The binding site on this HTH hxlR-type domain-containing protein from Mycobacteriales posed a mixed chemical problem. Its helices and loops presented acidic, basic and amide side chains alongside small or nonpolar ones, so a nanobody had to satisfy charged and polar groups while finding surface to pack against. Every structure and binding outcome described here was computed rather than measured.

Target sequence: MQAGAYIDSVSESSTLAYDVFAKKCPSRQVFEHVTGKWGALVLGTLGTGPQRFGEIRAQVEGISDRMLTQTLRTLCDDGLAVRATASPAHPDYQLTDAGQVVAVAVRTLIAAVEAAMERGAGG

Starting nanobody: QVQLVESGGSLVQPGGSLRLSCAASGRTFSIYAMGWFRQAPGKEREFVAAINSWTGSINYADSAKGRFTLSRDNTKNTVYLQMNSLKPDDTAVYYCAARNKKTLRPGSSKADYWGQGTQVTVSS

This is the structural model for those sequences.
């Protein structure tokens, strides 16, 4: 069963171009996940390389196990991360190629925010 | 879990040089902010230098700038502290530290992993 909202984007059918400004485009939802409080931080954290759940949790101060589980599931559903199961008891999460591109942008945003705050404090 | 093992501490004369090594065991060495703290007799443990796990940038305590160089070799899971122009004030136990965050902050007791320490003695 295809999702109705995605069908609206696909029914244009000439050239599929994603547009985060279009309310019904699937990229809008992915953009919201990526720019959300936990999505941005988890993506930034995964930019370093494959990590276990507990390693990610320790780096993202204040995230609960429930929120990290939900965030990782969402990023995987979005095609930005994958759960690697080389060790089923201790699976790694890692970025896809698309996820890596997004994570670089997220890390740049984080650095820009930190720099902006430092300039205000110094000034 | 990561375990940290320091080596290279010894007795040296003032003006001498020494290189400390910290070998890390365990997975995903590259995700940790890594660095060195030191504790002289009768003093609190103090920050020396640390490397950011996201950017690789290095922060030095004022007492270390210009004399100490921190480096990291991810292929050997090792960080190094090259100490030049050593002074008696540098006498301390040097501890390798790791934190499961992108930065390791000065004065923080928030490092997640500590080595056992290696003694550096600079005697006149």
């Amino acid at each position: 069963m295809q999702a109705g909202a995605y069908i609206d984007s696909v029914s244009e059918s000439s050239t599929l171009a994603y547009d985060v400004f279009a309310k019904k485009c699937p990229s809008r939802q992915v953009f919201e996940h990526v720019t959300g409080k936990w999505g941005a931080l988890v993506l930034g954290t995964l930019g370093t390389g494959p990590q276990r759940f507990g390693e990610i949790r320790a780096q993202v101060e204040g995230i609960s196990d429930r929120m990290l589980t939900q965030t990782l599931r969402t990023l995987c559903d979005d095609g930005l991360a994958v759960r690697a199961t080389a060790s089923p008891a201790h699976p790694d999460y890692q970025l896809t190629d698309a996820g890596q591109v997004v994570a670089v942008a997220v890390r740049t945003l984080i650095a820009a925010v930190e720099a902006a705050m430092e300039r205000g404090a110094g000034g | 879990q990561v375990q940290l093992v320091e080596s290279g501490g010894s007795l040296v004369q003032p003006g001498g040089s020494l290189r400390l090594s910290c070998a890390a065991s365990g997975r995903t060495f590259s995700i940790y902010a890594m660095g060195w703290f030191r504790q002289a007799p009768g003093k609190e443990r103090e920050f020396v230098a640390a490397i950011n796990s996201w950017t690789g940038s290095i922060n030095y305590a004022d007492s270390a700038k210009g004399r100490f160089t921190l480096s990291r070799d991810n292929t050997k899971n090792t960080v190094y502290l090259q100490m030049n122009s050593l002074k008696p004030d540098d006498t301390a136990v040097y501890y390798c530290a790791a934190r499961n965050k992108k930065t390791l902050r000065p004065g923080s007791s928030k490092a997640d992993y500590w080595g056992q320490g290696t003694q550096v003695t600079v005697s006149s």

Residues are numbered sequentially along each chain, not by an antibody scheme. Mutations were always in the binder, and each design was compared with the parent sequence, the best found up to that point.

## Design 1: Thr28→Ser + Lys102→Arg

In the starting binder, Thr28 of CDR1 hydrogen-bonded to target Glu55, and Lys102 of CDR3 formed a salt bridge with target Glu114. The double mutant outperformed it in silico and became the parent sequence. Arg102 kept the salt bridge, while Ser28 only grazed target Pro50 and Glu55, and binder Lys101 lost its packing against target Gln59. Arginine's broad guanidinium group may have paired better with the carboxylate, but neither mutation was tested alone.

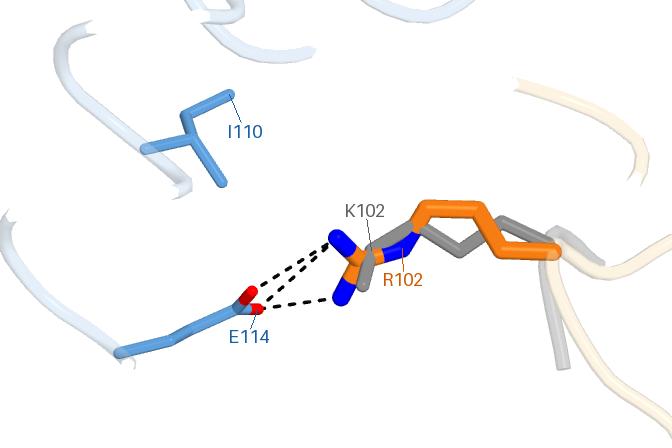
Lys102→Arg near target Ile110 and Glu114, with the old side chain gray, the new one orange and target residues blue. Throughout, dashed lines are the polar contacts of just the one model drawn; the text counts only contacts that most of the models share.

## Design 2: Arg27→Pro + Ile31→Asn + Arg102→Lys

In CDR1, Arg27 formed salt bridges with target Glu55 and Asp92 and lay against target Arg52 despite their like charges. Ile31 packed against target Thr48, Gln51 and Glu55, and Arg102 paired with target Glu114. Predicted binding was greatly reduced, and no reliable complex emerged. Losing both the CDR1 charge and its nonpolar packing was a plausible cause, since Lys102 had paired with the target before.

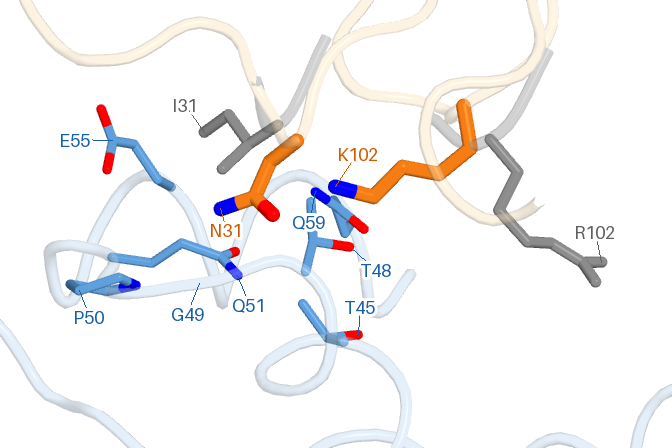
Ile31→Asn + Arg102→Lys overlaid on the parent pose, with target Thr48, Gln51 and Glu55.

## Design 3: Trp54→Glu + Asn100→Trp

Trp54 of CDR2 rested on target Gly44, Arg107 and Ile110, while Asn100 of CDR3 hydrogen-bonded to target Gln59 and the Glu55 backbone. The pair was predicted to be severely damaging, leaving the binding mode unresolved. Glutamate probably could not replace a broad ring on that patch, and tryptophan may have crowded position 100.

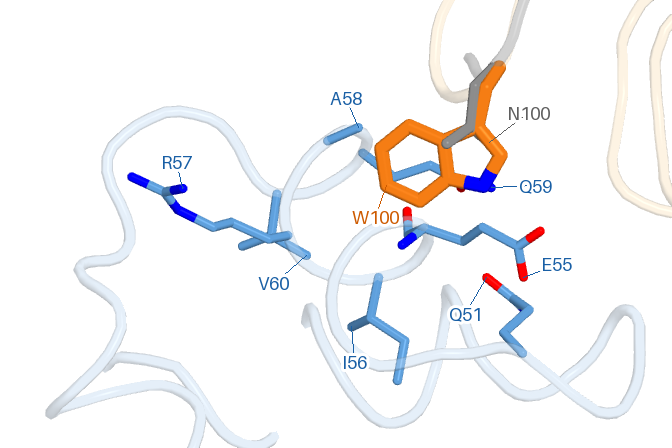
Asn100→Trp overlaid on the parent pose, with target Glu55, Ala58 and Gln59.

## Design 4: Ser28→Asn + Ile58→Thr + Pro106→Ser

Ser28 made only glancing contact with target Pro50 and Glu55, and binder Ile58 (CDR2) and Pro106 (CDR3) had no persistent partners. This design was expected to be a stronger binder, and all three mutations were carried forward. Asn28 hydrogen-bonded to the target Pro50 backbone and to Glu55, against which it also packed, whereas Thr58 and Ser106 stayed out of the interface. Elsewhere, binder Trp54 gained packing on target Thr45, and binder Asn100 lost its bond to the Glu55 backbone. The longer reach of the amide was the likeliest benefit, although this design did not isolate it.

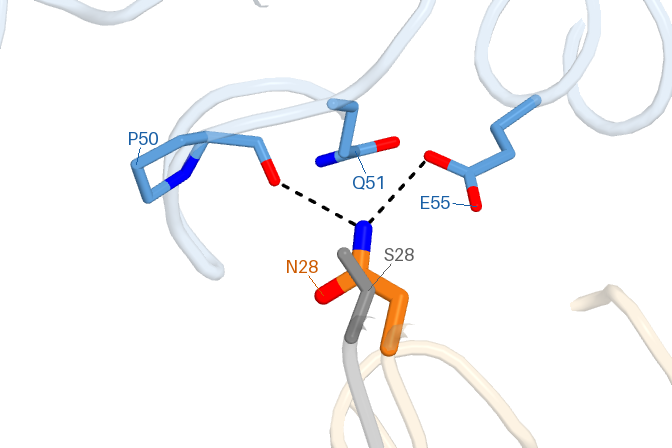
Ser28→Asn with target Pro50, Gln51 and Glu55.

## Design 5: Ile31→Thr + Ser53→Asn + Trp54→Tyr

Ile31 lay against target Gln51 and Glu55, Ser53 of CDR2 brushed target Thr48, and Trp54 covered target Gly44, Thr45, Arg107 and Ile110. The variant underperformed badly in silico and could not be placed with confidence. Two packing residues had become smaller and more polar, which probably cost buried nonpolar surface.

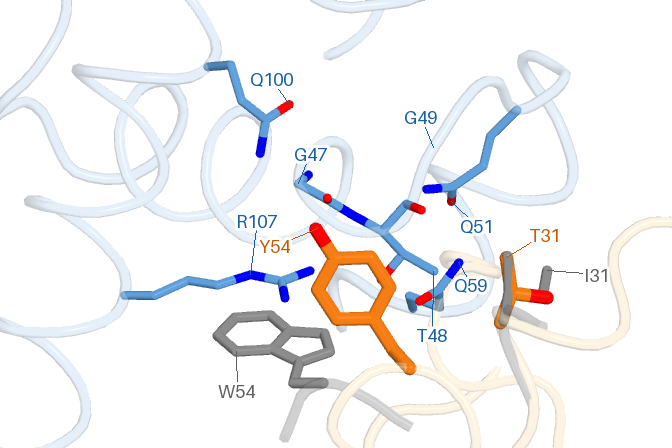
Trp54→Tyr + Ile31→Thr overlaid on the parent pose, with target Thr48, Gln51 and Arg107.

## Design 6: Asn28→Thr + Asn52→Ser + Arg102→Trp

Asn28 bridged target Pro50 and Glu55, binder Asn52 of CDR2 made no lasting contact, and Arg102 paired with target Glu114. A much weaker binder was expected from this combination, which gave no dependable pose. Tryptophan could not form the salt bridge and threonine lacked the amide, so both ends of the interface may have suffered.

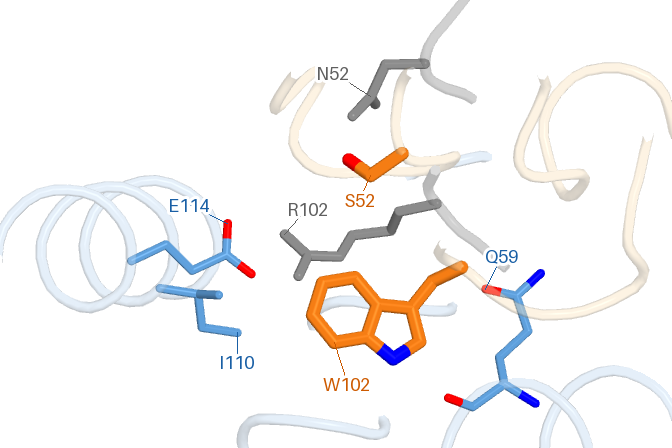
Arg102→Trp + Asn52→Ser with target Gln59, Ile110 and Glu114.

## Design 7: Arg27→Trp + Asn28→Tyr

Arg27 and Asn28 both engaged target Glu55, with the former also reaching target Asp92 and the latter the target Pro50 backbone. Predicted binding was sharply reduced, and the complex was uncertain. Two bulky, neutral rings were presumably a poor match for a site that had been met by a positive charge and a compact amide.

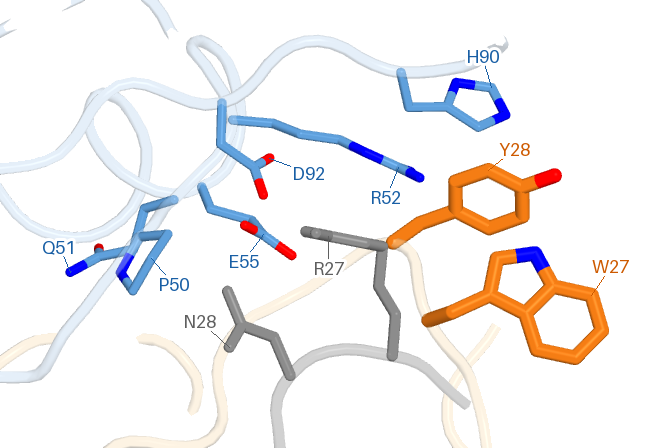
Asn28→Tyr + Arg27→Trp overlaid on the parent pose, with target Pro50, Arg52, Glu55 and Asp92.

## Design 8: Asn28→Val + Arg102→Lys

These mutations replaced the amide bonded to target Pro50 and Glu55 and the guanidinium paired with target Glu114. Together they were predicted to be highly damaging, with no credible docking arrangement. Lysine retained the charge, whereas valine's side chain could not hydrogen-bond, making position 28 the more likely cause.

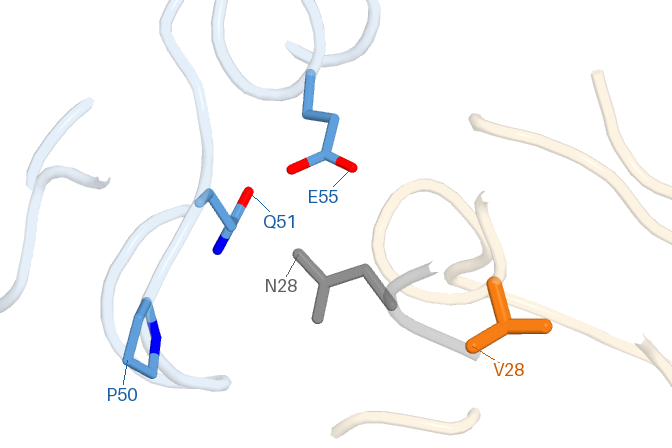
Asn28→Val overlaid on the parent pose, with target Pro50, Gln51 and Glu55.

## Design 9: Asn100→Ile

By this stage, Asn100 only packed against target Gln59. Its replacement was predicted to be advantageous and entered the parent sequence. Ile100 packed against target Glu55, Ala58 and Gln59. The branched hydrocarbon probably suited the alanine methyl and the aliphatic stems of its polar neighbours better than an amide without a steady hydrogen bond.

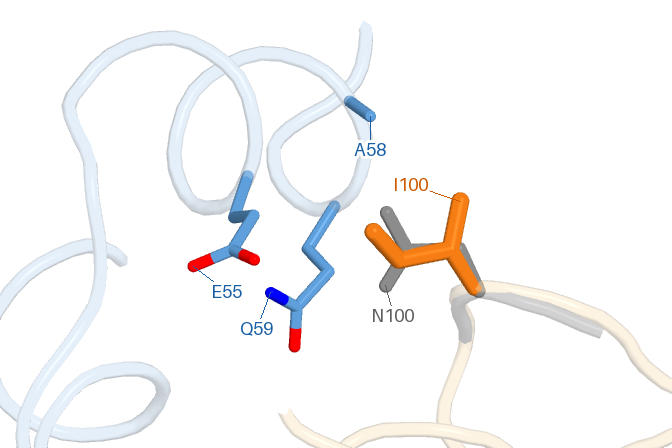
Asn100→Ile with target Glu55, Ala58 and Gln59.

## Design 10: Ser30→Asp + Trp54→Phe

Ser30 of CDR1 skimmed target Thr48, and Trp54 packed against target Gly44, Arg107 and Ile110. The design underperformed by a wide margin in silico. Asp30 remained peripheral, while Phe54 kept the same partners and added a backbone hydrogen bond to target Arg107. The contacts did not explain the loss, though a smaller ring or the added negative charge may have contributed.

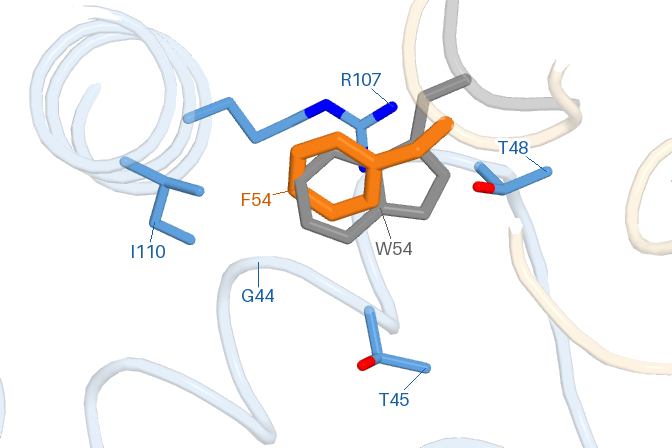
Trp54→Phe with target Gly44, Arg107 and Ile110.

## Design 11: Arg99→Phe + Ile100→Gly

In CDR3, Arg99 lightly touched target Glu61, and Ile100 packed against target Glu55, Ala58 and Gln59. Predicted binding was much reduced. Phe99 found no stable partner, Gly100 offered only a backbone hydrogen bond to target Gln59, and binder Lys101 lost its bond to the target Ala58 backbone. Glycine probably both removed packing and loosened the loop.

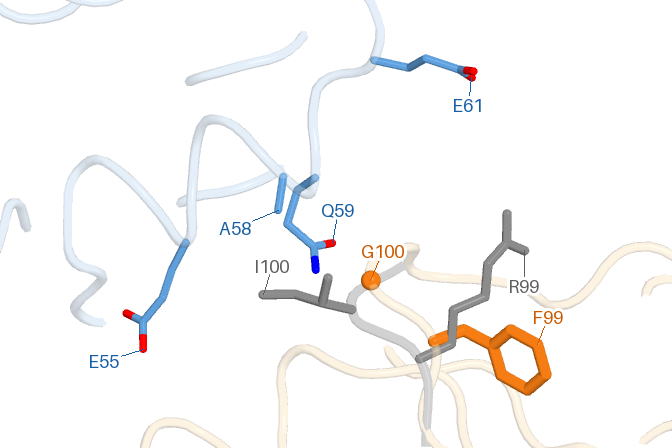
Ile100→Gly + Arg99→Phe with target Glu55, Ala58, Gln59 and Glu61.

## Design 12: Ile31→Tyr + Trp54→Lys

Ile31 sat against target Thr48, Gln51 and Glu55, and Trp54 against target Gly44, Arg107 and Ile110. This variant was expected to be a far weaker binder, and its placement was unreliable. Lysine likely brought an unfavorable charge toward target Arg107 without the ring's surface, and tyrosine may have been too large for position 31.

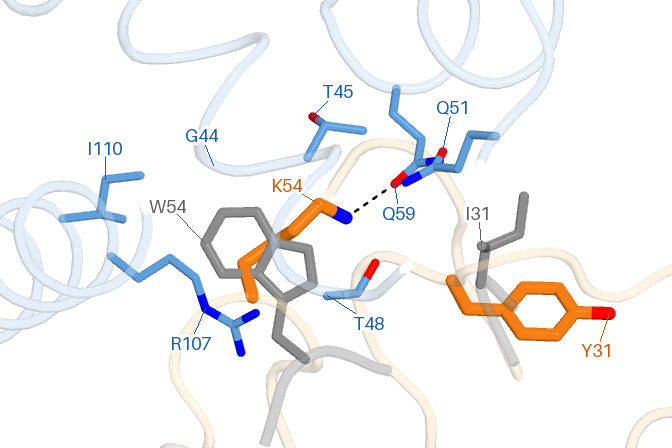
Trp54→Lys + Ile31→Tyr with target Gly44, Thr48, Gln51, Arg107 and Ile110.

## Design 13: Asn28→Thr

Asn28, hydrogen-bonded to target Glu55 and the Pro50 backbone, was mutated alone. The design underperformed in silico. Thr28 made only marginal contact with target Pro50 and lost both bonds. Threonine had bonded to target Glu55 in the starting design, but was apparently too short to bridge both partners, supporting a role for Asn28 in design 4.

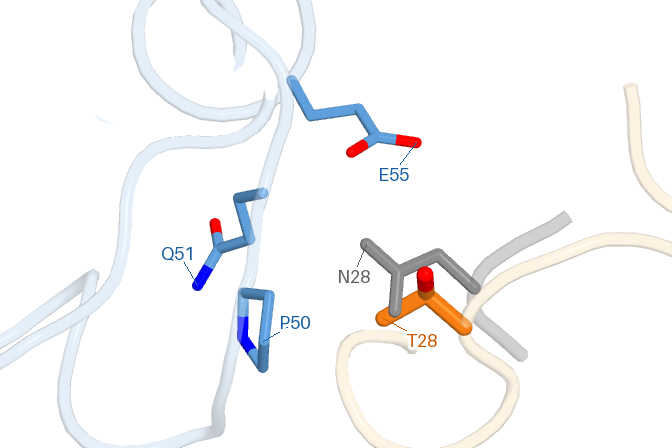
Asn28→Thr with target Pro50, Gln51 and Glu55.

## Design 14: Asn28→Tyr + Ser30→Gly

Asn28 linked target Pro50 and Glu55, while Ser30 lay at the edge of target Thr48. The mutations were predicted to be very damaging, and no well-defined complex resulted. As in design 7, tyrosine may have been too bulky to take the amide's place, and glycine could have made CDR1 more flexible.

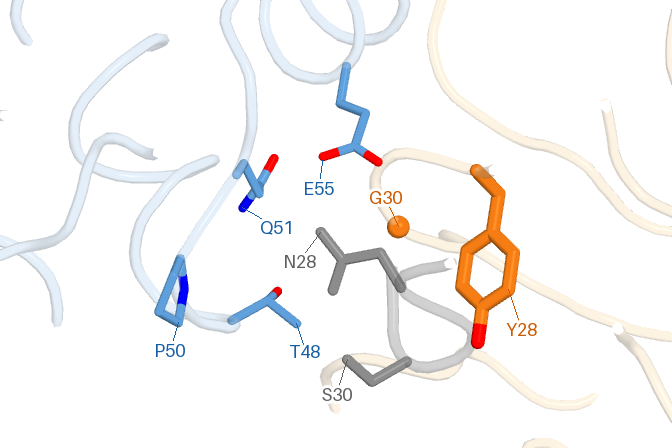
Asn28→Tyr + Ser30→Gly overlaid on the parent pose, with target Thr48, Pro50 and Glu55.

## Design 15: Arg27→Ser + Ser30→Gly + Lys101→Arg

Arg27 paired with target Glu55 and Asp92, and Ser30 grazed target Thr48. Lys101 hydrogen-bonded to the target Ala58 backbone and packed against target Glu61. Predicted binding was strongly reduced. The nanobody shifted, none of the new residues held a contact, and binder Asn28 and Ile100 both lost target Glu55. This suggested that the Arg27 salt bridges had anchored the pose, although the other mutations could have contributed.

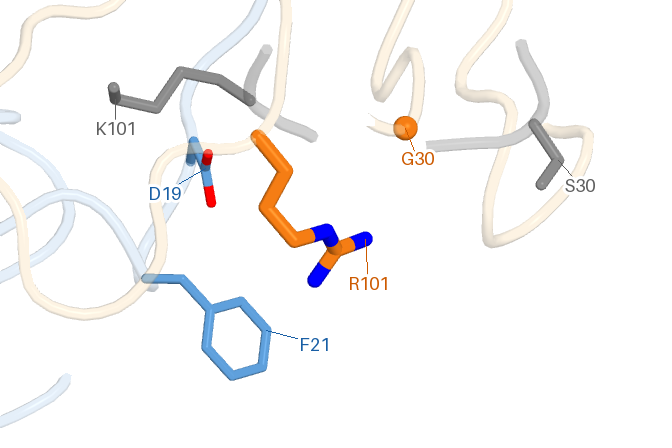
Lys101→Arg + Ser30→Gly near target Asp19 and Phe21, with the parent overlaid on the new pose.

## Design 16: Trp54→Ile

Only Trp54, which lay across target Gly44, Arg107 and Ile110, was changed. The mutant was expected to be a much weaker binder and yielded no trustworthy pose. Nonpolar character alone thus appeared insufficient. The large, flat indole probably covered the surface at the target's glycine and its neighbours better than a smaller side chain could.

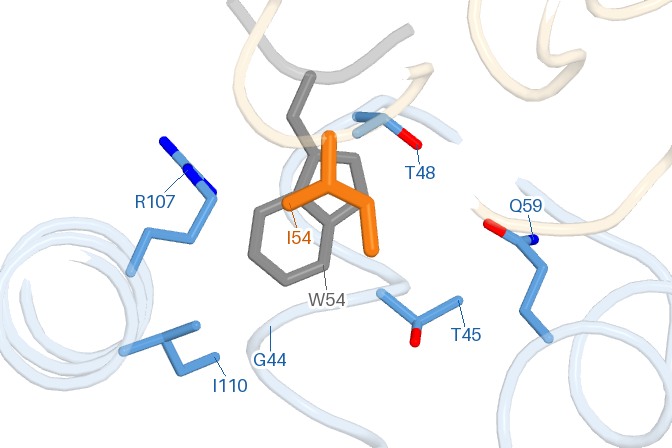
Trp54→Ile with target Gly44, Arg107 and Ile110.

## What the predictions favored

Design 9 was the best overall, with a confidently modelled interface and greatly improved predicted binding relative to the start. Its net mutations were Thr28→Asn + Ile58→Thr + Asn100→Ile + Lys102→Arg + Pro106→Ser.

Final nanobody: QVQLVESGGSLVQPGGSLRLSCAASGRNFSIYAMGWFRQAPGKEREFVAAINSWTGSTNYADSAKGRFTLSRDNTKNTVYLQMNSLKPDDTAVYYCAARIKRTLRSGSSKADYWGQGTQVTVSS

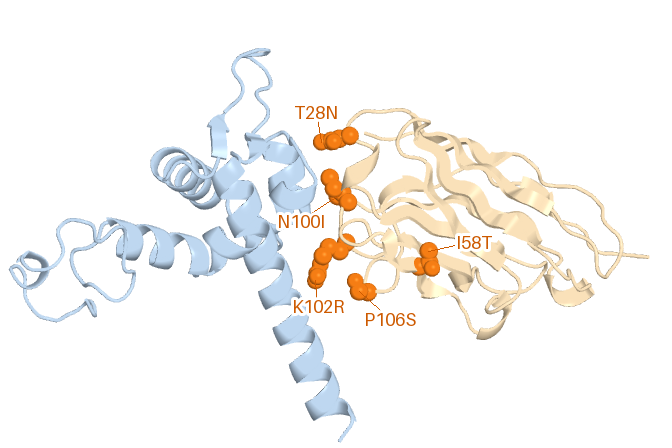
The final complex, with the target pale blue, the binder pale orange and side chains that differ from the start as orange spheres.

The predictions favored a binder that surrounded target Glu55 with complementary groups: a positive charge at position 27 that also reached target Asp92, an amide at 28 that also bonded to the target Pro50 backbone, and branched nonpolar side chains at 31 and 100. They favored tryptophan at 54, over target Gly44, Arg107 and Ile110, and a basic residue at 102, opposite target Glu114. Binder Lys101 added contacts with target Ala58 and Glu61.

Single mutations supported Asn28, Trp54 and Ile100, whereas the other preferences rested on combined mutations and modelled contacts. Binder Thr58 and Ser106 had no demonstrated role. The changes to avoid, by these predictions, were removing the charge at 27 or 102, losing the amide at 28, placing polar or aromatic residues at 31, shrinking or charging position 54, and using glycine or tryptophan at 100.